# Nanobody design against an Actinopolyspora acetyltransferase

The target was an acetyltransferase (GNAT) family protein from Actinopolyspora.

Target sequence: MSVEIRKAERGEEQRLTWIQRQAWSPETSPAPPRPSGESIFDGHVEAGNVLVADASGLAVGFSKLVPLTTSSPRLAGTGDHVQQLHGLSVLPDHRGRGIARMMLAAVRAESLRRGATRVTLRVLGTNQRAMRLYRAAGYEVEGRLRGEFRIGDRFVDEVLMALELSS

Starting nanobody, numbered sequentially along the chain: QVQLVESGGGLVQSGDSLRLSCTASGRTSDIVLMGWYRQAPGKRRELVADIFNSGNPNYADSVKGRFTISRDNTKDTVYLQMNSLKPEDTAVYYCNAISVSSPDPYWGKGTQVTVSS

Backbone model:
């Protein structure tokens, strides 16, 4: 299978939302599933911040890589070196094929493209598979917020991880 | 493991064109991005251009409109067409690749480009 990495395109909103819903579980996300009619994009500008794994012309995974200064505009000047990875979704039927690892290599590549020295992410403590994947890609734990979310009858930790990029 | 071999560097006059090539070998299916950095004496290595395996390109502002990056999927080769060369383009040009198989980029040995006025 040939998987290509590209930026998201205008018009893909429903496909990407659908992928996110298929990949969603209470072990991977503290928020409820995104409504099926809701766009993953926050306008046209957001497409440039979305990397897509494309298999034979069809999106099968994506991740949102957002500059810290887009999320927090008041940090312009001091946060310009930081990218935030806001999730990584791969269709369940396409898991186990190295697509998530390719997506993380793409996140690293795009972050270097943007001149970043640091990529940050948050992951639920219940998501051990994702944490192993991030560690294998060079991310390290920087903190753990105990009981940050209540999911069902359990309190779930939020784990803070980062990748340091050298130029 | 990926190996990168550059070619096409040389000495040219201001206003001339030059085409660099970089061929990848080894685990090339794992490569998500290939590109070119350059380093002039006394300066930091800087991005010139890169291209995702989908063909999506990116350029440094200093070369936009003058340089074009492209790839040939059948040869695992990326090209940098450099038009309207200026003395400030003088540098060693390094091919790089980002791959699933390594957290660190792969680098070529570099090829010298010298633009005389």
């Amino acid at each position: 299978m040939s998987v290509e990495i590209r930026k998201a395109e205008r018009g893909e909103e429903q496909r990407l939302t659908w992928i996110q819903r298929q990949a969603w579980s209470p072990e991977t996300s503290p928020a409820p599933p995104r409504p099926s009619g809701e766009s993953i994009f926050d306008g046209h500008v957001e497409a440039g911040n979305v990397l897509v794994a494309d298999a034979s012309g069809l999106a099968v995974g994506f991740s949102k890589l957002v500059p810290l200064t887009t999320s927090s505009p008041r940090l312009a000047g001091t946060g310009d070196h930081v990218q935030q990875l806001h999730g990584l979704s791969v269709l369940p039927d396409h898991r186990g094929r190295g697509i998530a690892r390719m997506m993380l290599a793409a996140v690293r590549a795009e972050s270097l493209r943007r001149g970043a020295t640091r990529v940050t992410l948050r992951v639920l403590g219940t998501n051990q598979r994702a944490m192993r994947l991030y560690r294998a890609a060079g991310y390290e734990v920087e903190g753990r917020l105990r009981g940050e979310f209540r999911i069902g009858d359990r309190f779930v930790d939020e784990v803070l991880m980062a990748l340091e990029l050298s130029s | 493991q990926v190996q990168l071999v550059e070619s096409g560097g040389g000495l040219v006059q201001s206003g001339d064109s030059l085409r660099l090539s970089c061929t990848a070998s080894g685990r090339t299916s794992d490569i998500v991005l290939m590109g070119w950095y350059r380093q002039a004496p006394g300066k930091r290595r800087e991005l010139v251009a890169d291209i995702f395996n989908s063909g999506n390109p990116n350029y440094a502002d200093s070369v936009k409109g003058r340089f074009t990056i492209s790839r040939d999927n059948t040869k695992d080769t990326v090209y940098l067409q450099m038009n309207s060369l200026k003395p400030e383009d003088t540098a060693v040009y390094y091919c790089n690749a980002i791959s699933v198989s390594s957290p660190d980029p792969y680098w070529g040995k570099g090829t010298q480009v010298t633009v005389s006025s």

Every structure and binding outcome here came from computation rather than measurement.

Trial 1. S99M+V100D altered the binder's CDR3, where S99 had grazed target A105 and V100 had packed against target R101 and M102. What followed for predicted binding was severe impairment. No reliable pose emerged. Putting a charge in place of valine's nonpolar contact may have been costly, but the two changes were not separated. The starting nanobody remained the working design.

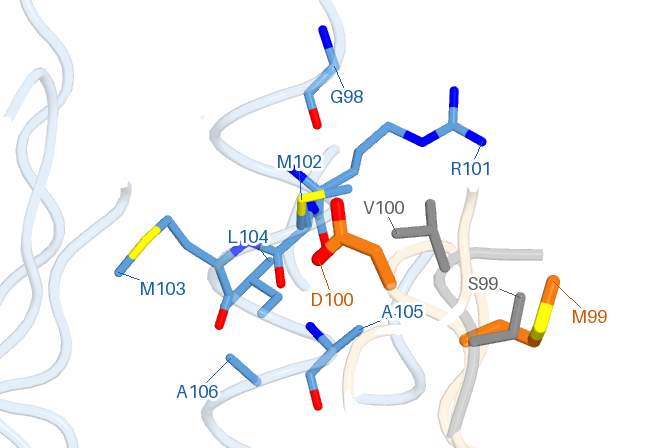
S99M+V100D overlaid on the earlier pose near target R101, M102 and A105, with old side chains gray, new ones orange and target residues blue. Dashes in these pictures mark polar contacts in a single prediction; the text goes by what most predictions agree on, which may be fewer bonds.

Trial 2. N56W+N58D+V100Q replaced binder N56, which had hydrogen-bonded to target R113, N58, which had rested against that arginine, and V100, which had met target R101 and M102. The changes seemed to hurt predicted binding badly and were dropped. The binder could not be placed with confidence, and disruption of either patch could have been responsible.

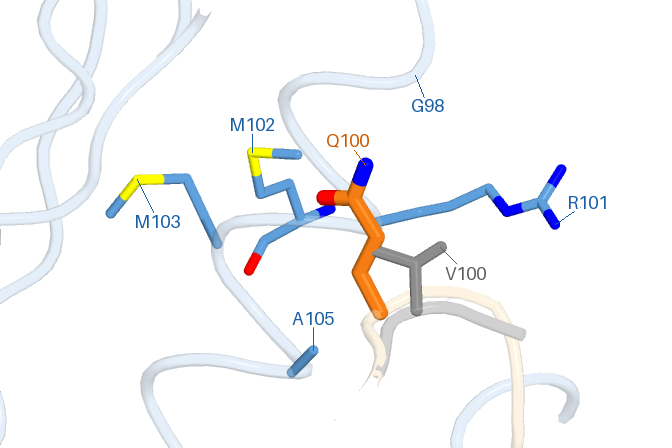
V100Q overlaid on the earlier pose near target R101, M102 and A105.

Trial 3. S29F+I98V+P105N changed binder S29, which had no lasting target contact, I98, which had packed against target A109, and P105, which had brushed target R108 and L112. The variant was predicted to associate far less readily than the working design. Its pose was uncertain. Shortening I98 may have loosened the fit against the helix, though no change was tested alone.

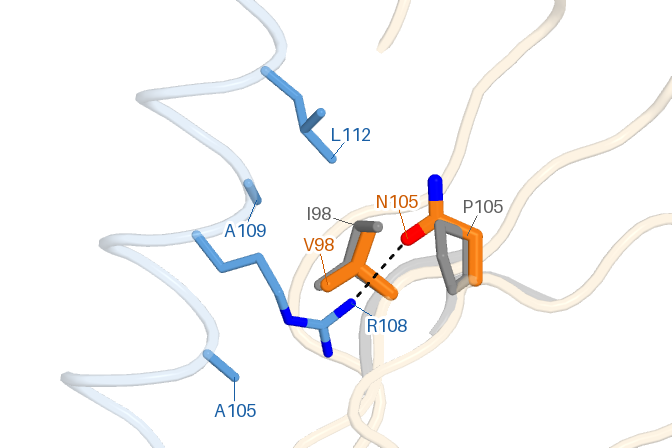
I98V+P105N beside target A105, R108, A109 and L112.

Trial 4. L33D put an acid in CDR1 where leucine had packed against target A109. Predicted affinity went sharply up, and the variant became the working design. D33 still touched A109, while binder I98 gained target A105 and binder F52 lost target A106. The negative charge may have suited nearby target R113, but no salt bridge from D33 appeared, and the contacts did not explain so large a gain.

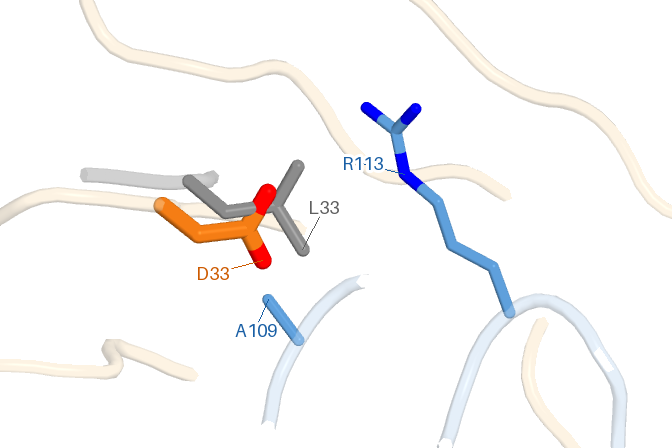
L33D beside target A109 and R113.

Trial 5. The binder was changed by D104R in CDR3. D104 had formed a salt bridge with target R108 at the start but only grazed it in the working design. There was little net effect on predicted binding, and the change was not kept. R104 hydrogen-bonded to target S166, probably trading one marginal contact for another.

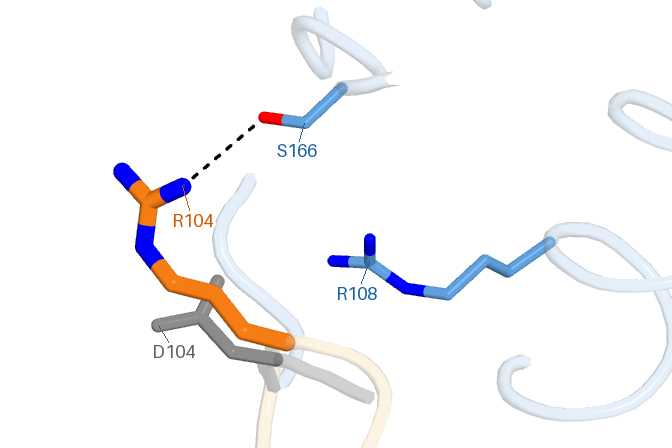
D104R beside target R108 and S166.

Trial 6. F52I removed the CDR2 aromatic ring that had lain against target I5, L51, A109 and R113. The change seemed to do great harm to modelled binding and was discarded. No dependable pose was found. Isoleucine is also hydrophobic, but its smaller, branched side chain probably could not span this patch between strands and helix.

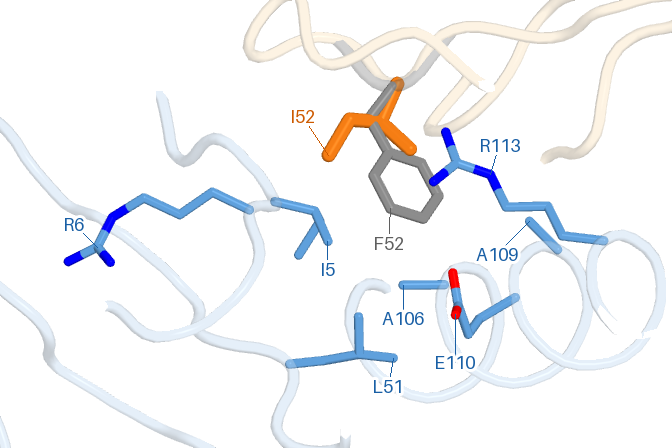
F52I overlaid on the earlier pose among target I5, L51, A109 and R113.

Trial 7. F52E+S54L replaced the same ring along with binder S54, which had hydrogen-bonded to the backbone of target I5 and touched target R6. This variant was expected to bind much less readily than the working design. It had no convincing placement. Glutamate would bring charge into a largely nonpolar patch, and leucine lacks serine's hydroxyl, so either could have contributed.

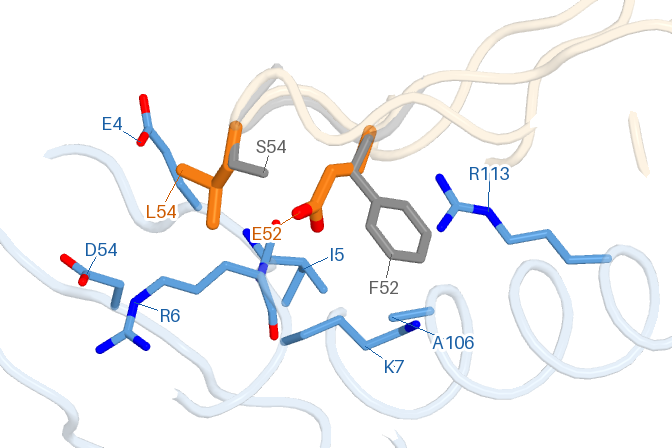
F52E+S54L overlaid on the earlier pose near target I5, R6 and R113.

Trial 8. F52W+N58Q enlarged the binder's ring at target I5, L51, A109 and R113, and lengthened the amide resting on R113. Computed affinity was far down, and the pair was set aside. W52 added target R6, K7 and E110 but left A109, while Q58 stayed on R113. Hydrogen bonds from binder N53 to the target V3 backbone and from binder N56 to R113 were lost, suggesting that the larger residues unsettled CDR2.

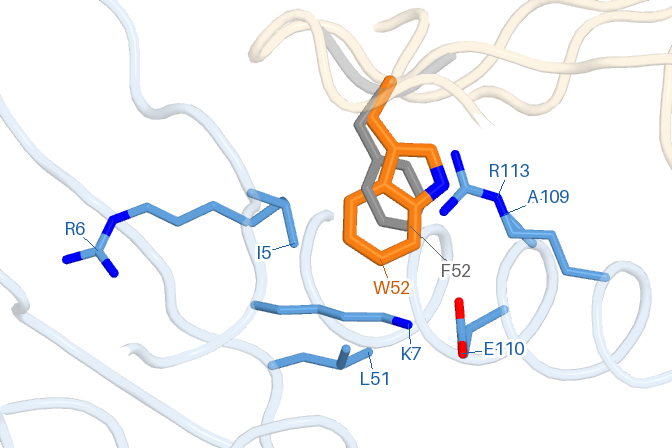
F52W among target I5, R6, K7, L51, E110 and R113.

Trial 9. F52W+D104R combined the same ring replacement with a charge reversal at binder D104, which had lightly touched target R108. The predicted result was a large impairment, and the working design stood. No trustworthy pose was obtained. Since D104R alone had been neutral, tryptophan was the likelier cause, perhaps fitting poorly with the existing CDR2 residues.

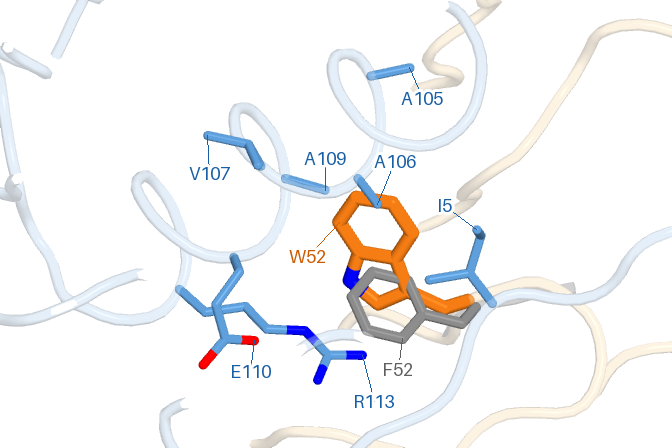
F52W overlaid on the earlier pose near target I5, A106, A109 and R113.

Trial 10. N58Q alone added a methylene to the binder amide that had leaned on target R113. The change seemed to hurt predicted binding greatly and was not retained. Q58 still met R113, but binder N56 lost a hydrogen bond to it, as in trial 8, and binder V32 lost target A106. The longer side chain may have interfered with the way N56 held the arginine.

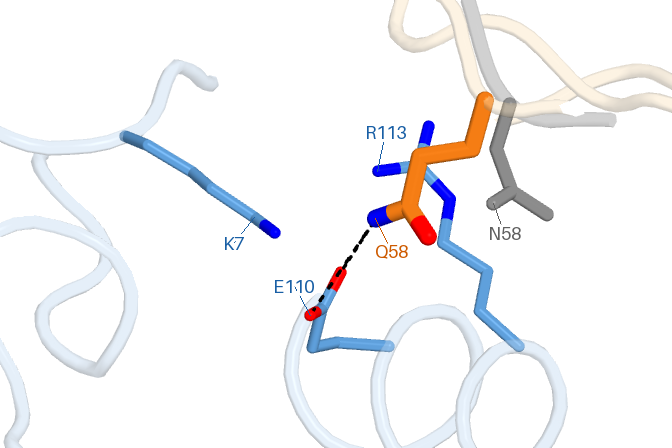
N58Q beside target K7, E110 and R113.

Trial 11. P57Y replaced a CDR2 proline that had only skimmed target R113. The variant was modelled as associating far less readily than the working design. Its position on the target was unresolved. So slight a contact did not explain the loss; proline's rigid backbone may have helped position binder N56 and N58.

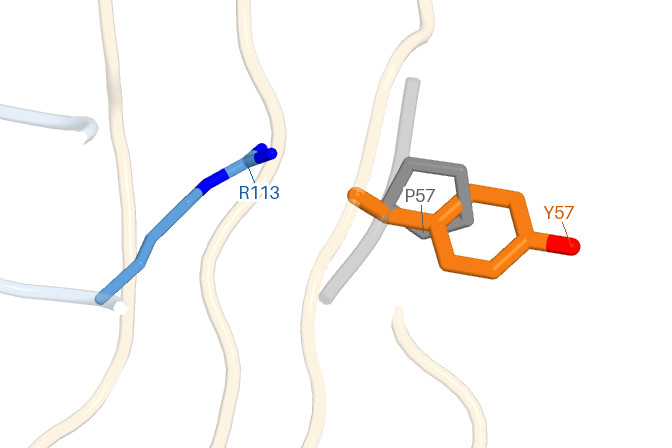
P57Y overlaid on the earlier pose beside target R113.

Trial 12. V32I+F52W+N56Q changed binder V32, which had packed against target I5, M102, A105 and A106, together with the F52 ring and N56, both partners of target R113. Predicted affinity went down, and the set was not adopted. I32 kept valine's contacts, W52 lay against target I5, A106, A109 and E110, and Q56 turned to target R6 and the K7 backbone. Binder framework residues Y37 and W107 gained target L112, but binder D50 lost its packing against R113. A looser hold on that arginine's side chain may have outweighed the gains.

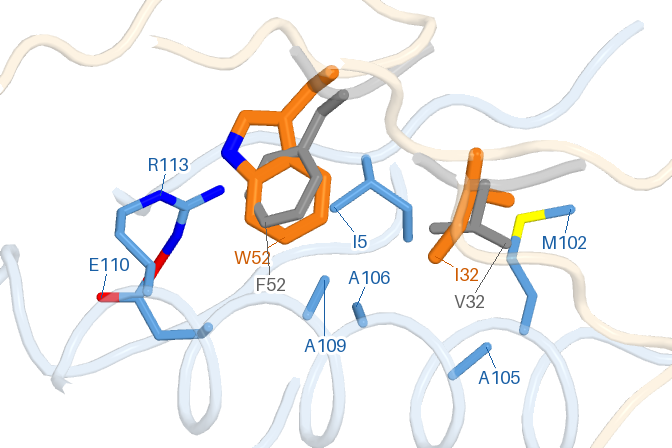
V32I+F52W among target I5, M102, A105, A106, A109 and E110.

Trial 13. The binder was changed by F52W+N56Q+N58Q, at three CDR2 positions that had all contacted target R113. What followed was enhanced predicted binding, and this became the working design. W52 covered target I5, R6, L51, A106, A109 and E110. Q56 hydrogen-bonded to the target K7 backbone, and Q58 to target K7, E110 and R113, while the backbone of binder S99 gained a bond to target R108. Only N56Q separated this variant from trial 8, so it was decisive in this setting, plausibly by moving residue 56 toward the strand and leaving R113 to Q58.

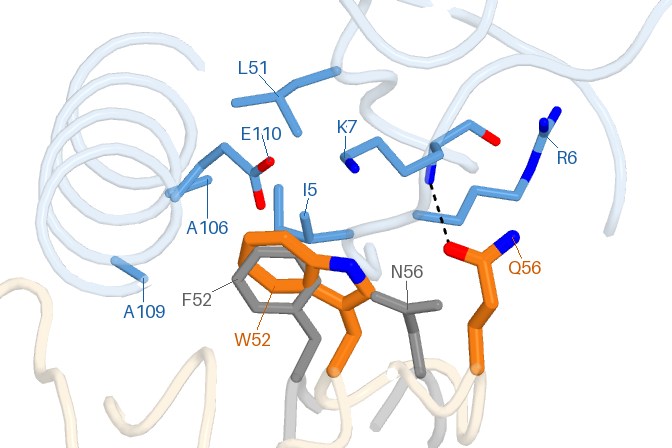
F52W+N56Q among target I5, R6, K7, L51, A106, A109 and E110.

Trial 14. D33L+D104R restored leucine at binder position 33, which had touched target A109, and replaced binder D104, by then without a steady target contact. The changes seemed to help predicted binding, and both were carried forward. L33 kept the A109 contact and R104 lay against target S166. Binder V100 gained target A105 and binder P105 gained target S167, while framework Y37 and L47 lost contacts around target L112 and R113. CDR3 may have settled more closely, but neither change was isolated in this background.

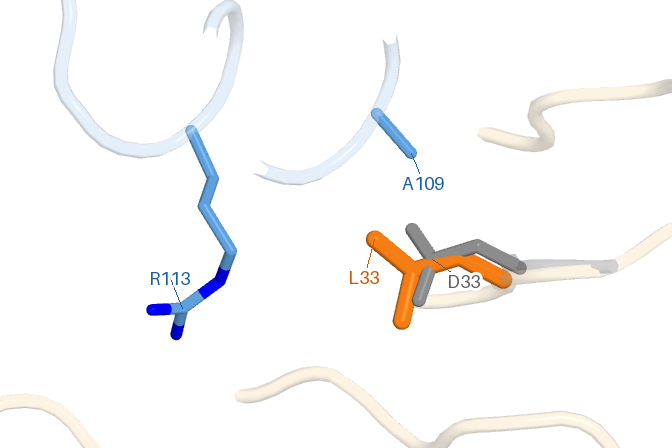
D33L beside target A109 and R113.

Trial 15. W52F returned phenylalanine to the binder where tryptophan had spanned target I5, R6, L51, A106, A109 and E110. The variant was predicted to associate less readily than the working design, so W52 stayed. F52 touched target strand residues I5, R6, K7 and L51 but lost the helix. With both glutamines present, the larger ring was apparently needed to bridge the two surfaces.

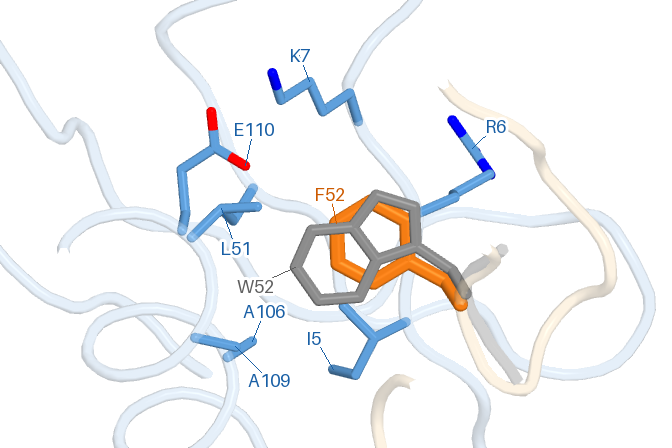
W52F among target I5, R6, K7, L51, A106, A109 and E110.

The best design came from trial 14 and differed from the start by F52W+N56Q+N58Q+D104R. It had a confidently modelled interface and was predicted to bind far better than the starting nanobody.

Final sequence: QVQLVESGGGLVQSGDSLRLSCTASGRTSDIVLMGWYRQAPGKRRELVADIWNSGQPQYADSVKGRFTISRDNTKDTVYLQMNSLKPEDTAVYYCNAISVSSPRPYWGKGTQVTVSS

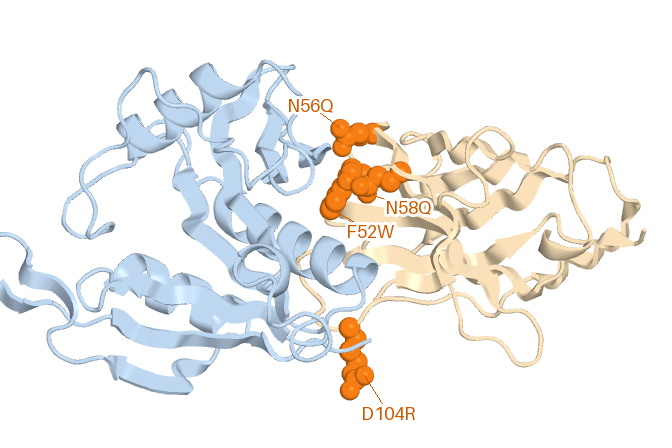
The final complex, with the target pale blue, the binder pale orange and side chains that differ from the start as orange spheres.

Overall, the predictions favored a binder whose CDR2 bridged the target's strands and helix. That called for an aromatic residue at binder position 52, best as tryptophan accompanied by glutamines at 56 and 58 that hydrogen-bonded to target K7. Around them, the binder's small polar N53 and S54 bonded to the target I5 backbone, and acidic D50 paired with target R113. Nonpolar binder V32, I98 and V100 covered the helix from target R101 to A109, while the CDR3 backbone bonded to target R108. Binder positions 33 and 104 were more permissive, taking leucine or aspartate and arginine or aspartate respectively, depending on context.

The predictions disfavored a nonaromatic residue at binder position 52, tyrosine in place of P57, and W52 or Q58 while N56 remained. Variants with a polar residue at 100 also fared poorly, though always alongside other changes. The favored residues at 52, 56 and 58 paid off as a set, and every partial version tried fell short of its working design.